A tryptophan sits at the very end of the target, a UPF0538 protein C2orf76 homolog from Deuterostomia, where its broad ring offers a binder something to lean against. The site also includes a histidine-bearing loop, neighboring strand residues and a stretch with three consecutive prolines.

The target sequence: MAAEEATLTVRLIRSFEHRNFKPVVYHGVNLHQTVKEFIIFLKQDVPLRTSLPPPLRNYKYDTLKILHQAHKAKTNELVLGLEDDDTLLLKEDRTLKDSGVASETEIAFFCGEDYKRYKANPISSW

The starting design, a helical minibinder of 83 residues: SMAEVDRLASESLRALRDALKNGGDWRKVLEREIAKAFKELKSPQGRKEFLETMIFIVEQIKNPDFRKDRKSIVAVLKKVLNQ

Modelled complex:
Amino acid sequence: MAAEEATLTVRLIRSFEHRNFKPVVYHGVNLHQTVKEFIIFLKQDVPLRTSLPPPLRNYKYDTLKILHQAHKAKTNELVLGLEDDDTLLLKEDRTLKDSGVASETEIAFFCGEDYKRYKANPISSW
Amino acid sequence: SMAEVDRLASESLRALRDALKNGGDWRKVLEREIAKAFKELKSPQGRKEFLETMIFIVEQIKNPDFRKDRKSIVAVLKKVLNQ
Repeated sequence: MAAEEATLTVRLIRSFEHRNFKPVVYHGVNLHQTVKEFIIFLKQDVPLRTSLPPPLRNYKYDTLKILHQAHKAKTNELVLGLEDDDTLLLKEDRTLKDSGVASETEIAFFCGEDYKRYKANPISSW
Repeated sequence: SMAEVDRLASESLRALRDALKNGGDWRKVLEREIAKAFKELKSPQGRKEFLETMIFIVEQIKNPDFRKDRKSIVAVLKKVLNQ
């Protein structure tokens, strides 16, 4: 069975409230690895990226969700769609491929506790 | 800790936003908020993290109340960071 590799964009979301995020592109991502394995890799890699602002490098990211394109035009109301968690939140014991990740998929990486808090009160004055 | 930095940054940003929204003296408010945060953040590293967090947020804020003063606010923060 040949390895299936993809280029993915990972959107690092530091804060939902303040809309602080930056994308990072990863080439050669093995889609047959588990979500857990990919999270471990990201947790090890992100702190080493000196091109990222320090607040993005040193945070407790632990959760992945496929970005749902909710807007037809460039509107920045939300950094991450709040819908379809059952489908779009990645489960650690699944492979990236079984989770619906393919080449050019954009995936948000964030603190799950922050996301839960934000969903309960999605007010942004920023 | 990072949690402490995040809390202080959020408090400072809210005060700053209120000043900008109401036509207040944002420079005095920002200087006050930095002083308050530094009373709790005793280590140079914590203080650096606080200032870097504030800069990162202010540079990305889309709220139009920040538009006129964004560069000046960042300049004040960077000046303190480089001391």

All structures and binding outcomes here come from computation, and none has been measured. Each variant is compared with the parent sequence, meaning the best design up to that point.

## Valine at 56

What does F to V at position 56 do? In the binder's third helix, this phenylalanine rests against target N20, P53, P55 and L56. Predicted affinity decreases, and no reliable bound arrangement emerges. In this parent sequence, the ring probably supplies packing that valine cannot make up.

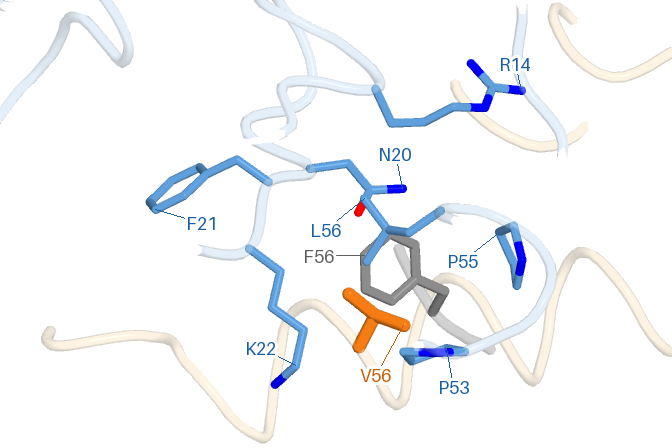
F to V at position 56, with the old side chain gray, the new one orange, and target residues including N20, P53 and P55 blue. Here and below, any dashes link polar atoms that lie close in one sampled model; the discussion ignores those that don't recur across predictions.

## Arginine at 63

Binder loop residue N63 lies against target W126 and hydrogen bonds to the backbone there and at S125. How does N to R at position 63 fare? It is predicted to be harmful, and the binder's placement becomes uncertain. A long, charged side chain may suit this spot poorly.

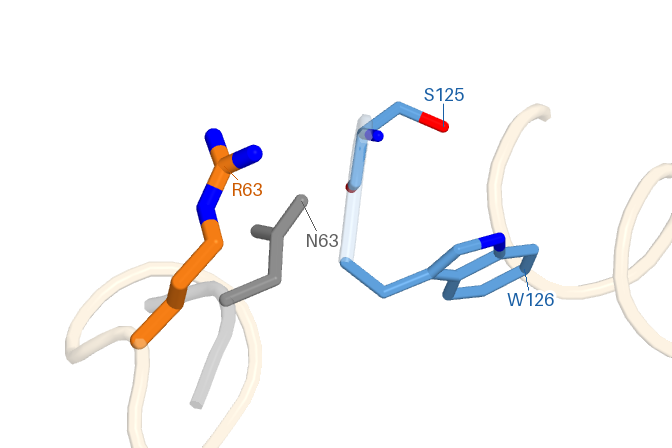
N to R at position 63, overlaid on the parent's pose beside target S125 and W126.

## Tyrosine at 62

What about K to Y at position 62, a loop residue sharing a backbone hydrogen bond with target W126? The replacement is predicted to be harmless. Tyrosine gives up that bond and meets target R19, perhaps an even trade, and is not kept.

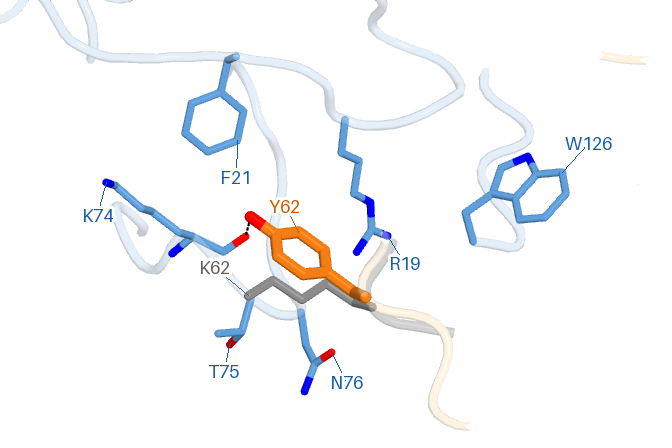
K to Y at position 62, near target R19, F21 and W126.

## Tryptophan at 60

In helix 3, binder Q60 hydrogen bonds to target N20 and the backbone of F21. Does Q to W at position 60 matter? Predicted affinity hardly moves, so glutamine stays. Tryptophan only grazes target K22, and binder I57 loses touch with target N20, suggesting these bonds are dispensable here.

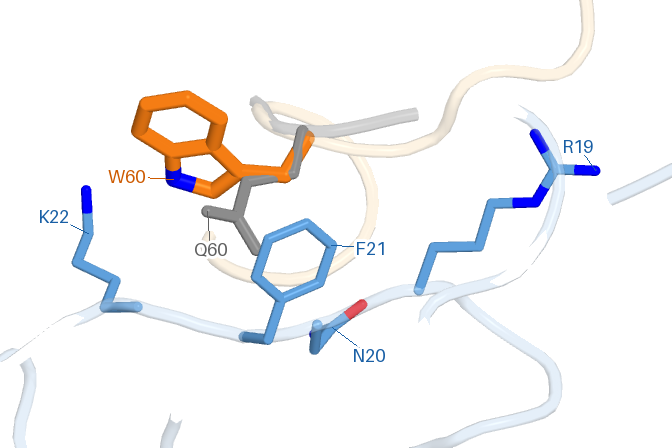
Q to W at position 60, with target N20, F21 and K22.

## Phenylalanine at 13

What follows from L to F at position 13, where helix 1 presses on target H18 and W126? Predicted binding is about the same, and leucine stays. The ring merely brushes target S125, while binder I57 and F66 part from target N20 and W126, respectively. The contacts do not explain why this costs so little.

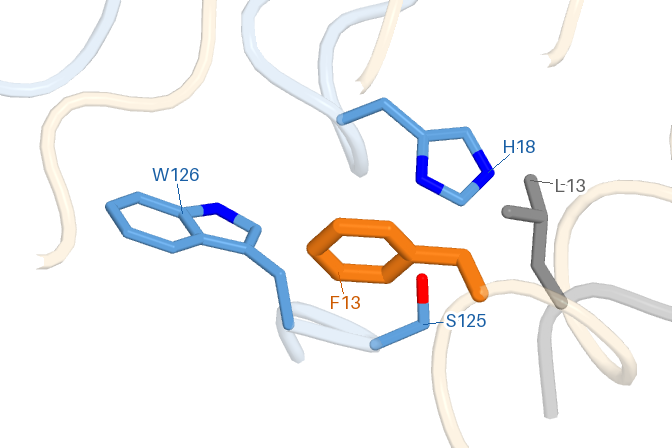
L to F at position 13, beside target H18, S125 and W126.

## Leucine at 10

Binder S10, in helix 1, makes only glancing contact with target H18. What does S to L at position 10 bring? It is predicted to weaken binding, with no dependable model of the complex. Leucine may be too bulky or too greasy beside this polar target loop.

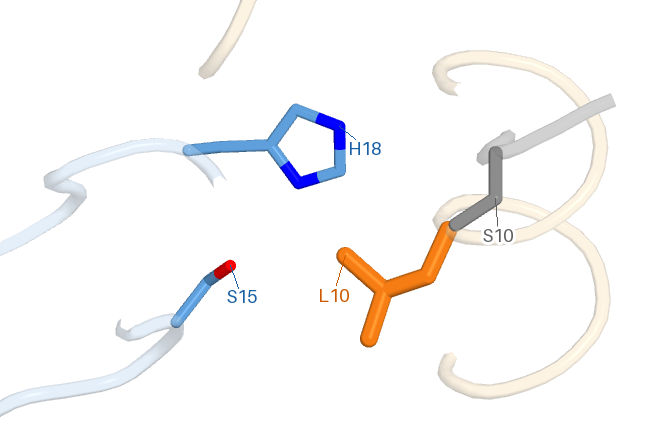
S to L at position 10, near target S15 and H18.

## Tyrosine at 56

How does F to Y at position 56 affect the ring lying on target N20, P53, P55 and L56? The replacement is predicted to be harmful, and the binder cannot be placed reliably. The added hydroxyl may be hard to accommodate against a largely nonpolar patch.

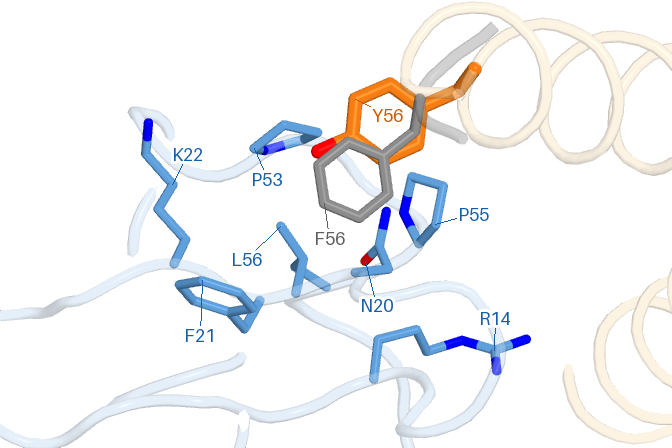
F to Y at position 56, among target N20, P53, P55 and L56.

## Lysine at 56

And F to K at position 56, which exchanges that same ring on the target's prolines for a charged chain? Predicted affinity falls, leaving the binding geometry unresolved. Burying a charge against proline and leucine is probably costly.

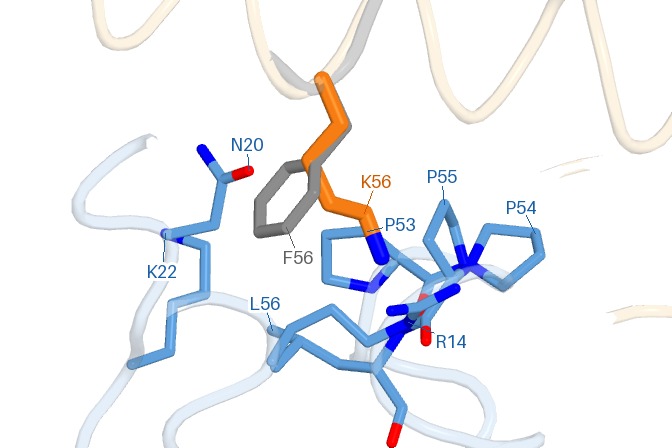
F to K at position 56, overlaid on the parent's pose near target P53, P55 and L56.

## Methionine at 52, alanine at 53

In helix 3, binder E52 lies against target P54 and P55, while T53 just reaches P55. What happens with E to M at position 52 and T to A at position 53? Together they are predicted to weaken binding. No trustworthy complex emerges, and neither replacement can be blamed alone.

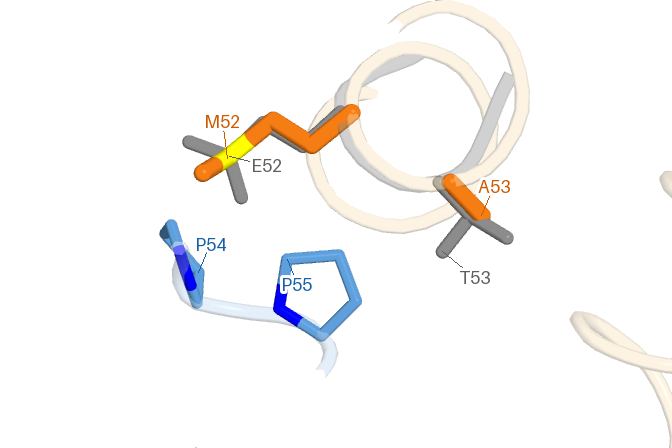
E to M at position 52 and T to A at position 53, overlaid on the parent's pose by target P54 and P55.

## Isoleucine at 17

What comes of R to I at position 17, where helix 1 meets target S125 and W126? Predicted affinity decreases, and the binder's position is left in doubt. Isoleucine may lack the reach and polar tip that suit the end of the target chain.

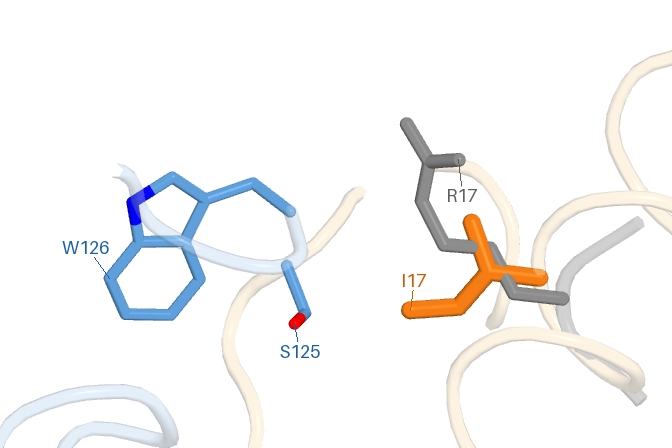
R to I at position 17, with target S125 and W126.

## Phenylalanine at 76

Binder V76, in helix 4, has no consistent contact with the target. Does V to F at position 76 register? It is predicted to be harmful, with no convincing bound structure. Interface contacts offer no explanation, though a larger side chain could disturb the binder's own fold.

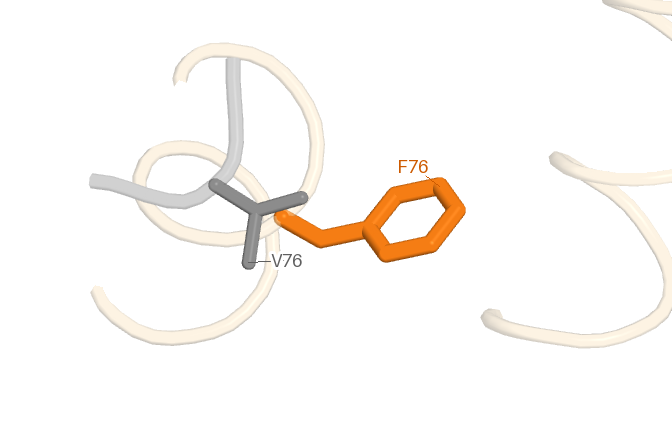
V to F at position 76, with no target residue close enough to show.

## Leucine at 53, tyrosine at 63

What if T to L at position 53 comes with N to Y at position 63? The threonine skims target P55, and the asparagine touches target W126 and bonds to the backbone of S125 and W126. Predicted affinity increases, and this variant becomes the parent sequence.

Binder L53 now nestles against target R14 and P55, Y63 lies on target W126 without the old hydrogen bonds, and binder M2 gains contact with target Y59. Added nonpolar packing is a plausible cause, but this variant alone cannot divide the credit.

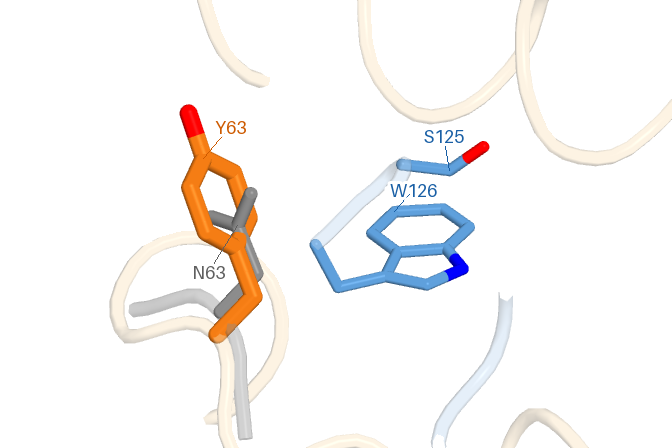
N to Y at position 63, beside target S125 and W126.

## Glutamate at 6

In helix 1, binder D6 forms a salt bridge with target R14. How much does D to E at position 6 change? It is predicted to weaken binding greatly, and no reliable placement remains. Since the charge is the same, the bridge probably depends on aspartate's shorter reach.

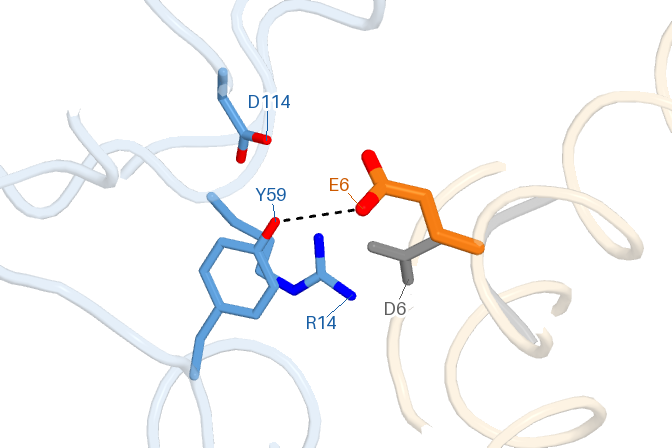
D to E at position 6, with target R14, Y59 and D114.

## Asparagine at 63

What does Y to N at position 63 do, taking the tyrosine off target W126? The reversal is predicted to be harmless, and the parent sequence keeps Y63. Asparagine still touches the tryptophan and restores both hydrogen bonds. With the two residues about equal, binder L53 likely accounts for the pair's earlier gain.

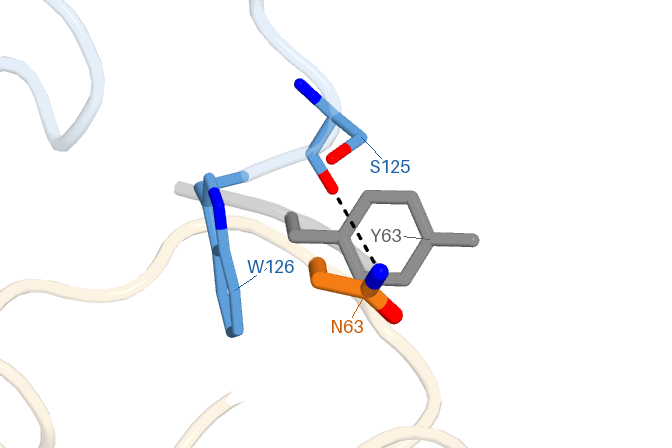
Y to N at position 63, next to target S125 and W126.

## Methionines at 17 and 60

Binder R17 now bonds to the backbone of target S125 and leans on W126, while binder Q60 bonds to the backbone of target F21. How do R to M at position 17 and Q to M at position 60 fare together? Predicted affinity drops.

M17 still meets target W126, but M60 scarcely reaches target F21, and both hydrogen bonds disappear. Binder L13 also leaves target H18, and binder L53 leaves target P55. Losing polar anchors may loosen the fit, though either replacement could be responsible.

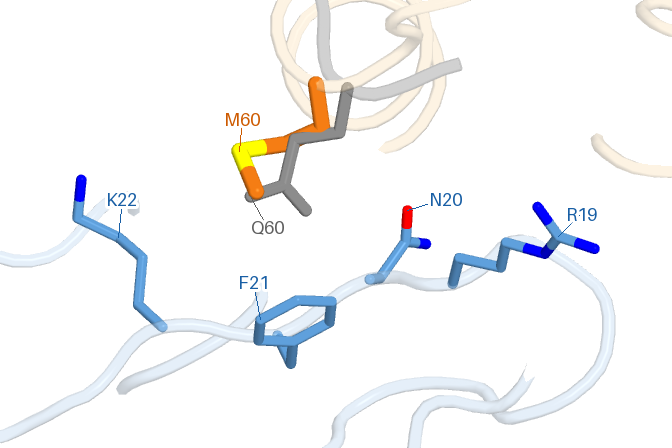
Q to M at position 60, near target N20, F21 and K22.

## Leucine at 61

Binder loop residue I61 sits against target W126. Does I to L at position 61 make a difference? It is predicted to be helpful and joins the parent sequence. Leucine touches both H18 and W126 of the target, although binder S10 loses a hydrogen bond to H18. Its different branching seems to let it span the two rings.

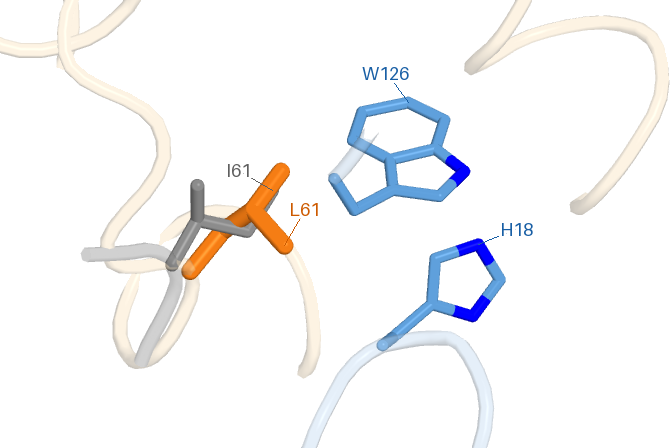
I to L at position 61, with target H18 and W126.

## Valine at 56, revisited

Binder F56 currently contacts target R14, N20, P53, P55 and L56. What does F to V at position 56 do here? It is predicted to strengthen binding greatly, and is carried forward.

Valine keeps the contacts with target P53, P55 and L56, and its backbone hydrogen bonds to target N20. Binder S10 gains a bond to target E17, and binder L53 regains contact with target R14. The same replacement was predicted to be harmful before L53, Y63 and L61 were in the binder. With their packing in place, a smaller residue may let helix 3 settle more snugly.

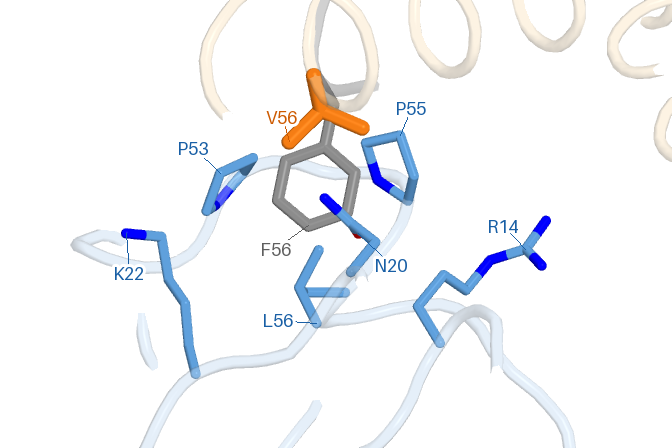
F to V at position 56, among target R14, N20, P53, P55 and L56.

## Arginine at 13, leucine at 17

What results from L to R at position 13 with R to L at position 17? The old leucine touches target H18 and W126, and the old arginine bonds to target S125 and rests on W126. Predicted affinity decreases sharply.

R13 contacts all three target residues and bonds to the backbone of S125 and W126, while L17 touches W126. Elsewhere, binder S10 and R14 lose their hydrogen bond and salt bridge to target E17, and binder V56 trades its bond to target N20 for simple contact. Those losses may outweigh the local gains, though the two replacements cannot be judged separately.

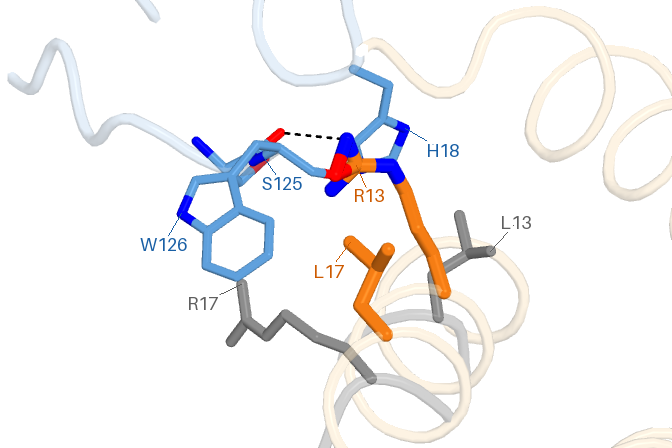
L to R at position 13 and R to L at position 17, beside target H18, S125 and W126.

## What this target wants

The best design carries T to L at position 53, F to V at position 56, I to L at position 61 and N to Y at position 63. Its predicted binding is far stronger than the starting design's, and its interface is modelled with confidence.

Its sequence: SMAEVDRLASESLRALRDALKNGGDWRKVLEREIAKAFKELKSPQGRKEFLELMIVIVEQLKYPDFRKDRKSIVAVLKKVLNQ

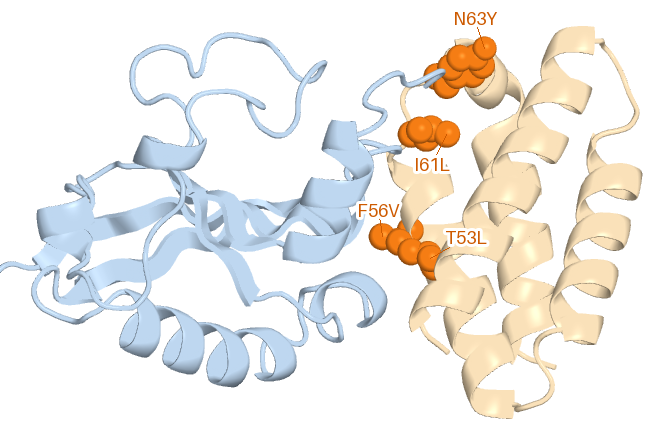
The final complex, with the target pale blue, the binder pale orange and the side chains that differ from the start as orange spheres.

The predictions favor nonpolar packing in two areas. Around target H18 and W126, binder L13 and L61 touch both rings, supported by I57 and F66. Along the target's prolines, they favor leucine at binder position 53 and a nonpolar residue at 56: phenylalanine in the starting context, but valine once L53, L61 and Y63 are present.

They also favor keeping helix 1's polar residues: a short aspartate at 6 for target R14, serine at 10 and arginine at 14 for target E17, and arginine at 17 for target S125. Binder positions 60 and 62 each tolerate the aromatic residue tried, and 63 accepts asparagine or tyrosine.

In the binder, the predictions argue against glutamate at 6, leucine at 10, isoleucine at 17, lysine or tyrosine at 56, arginine at 63, phenylalanine at 76, and swapping the residues at 13 and 17. Each preference belongs to the sequence in which it was tested, so a rejected replacement can deserve another look after its neighbors change.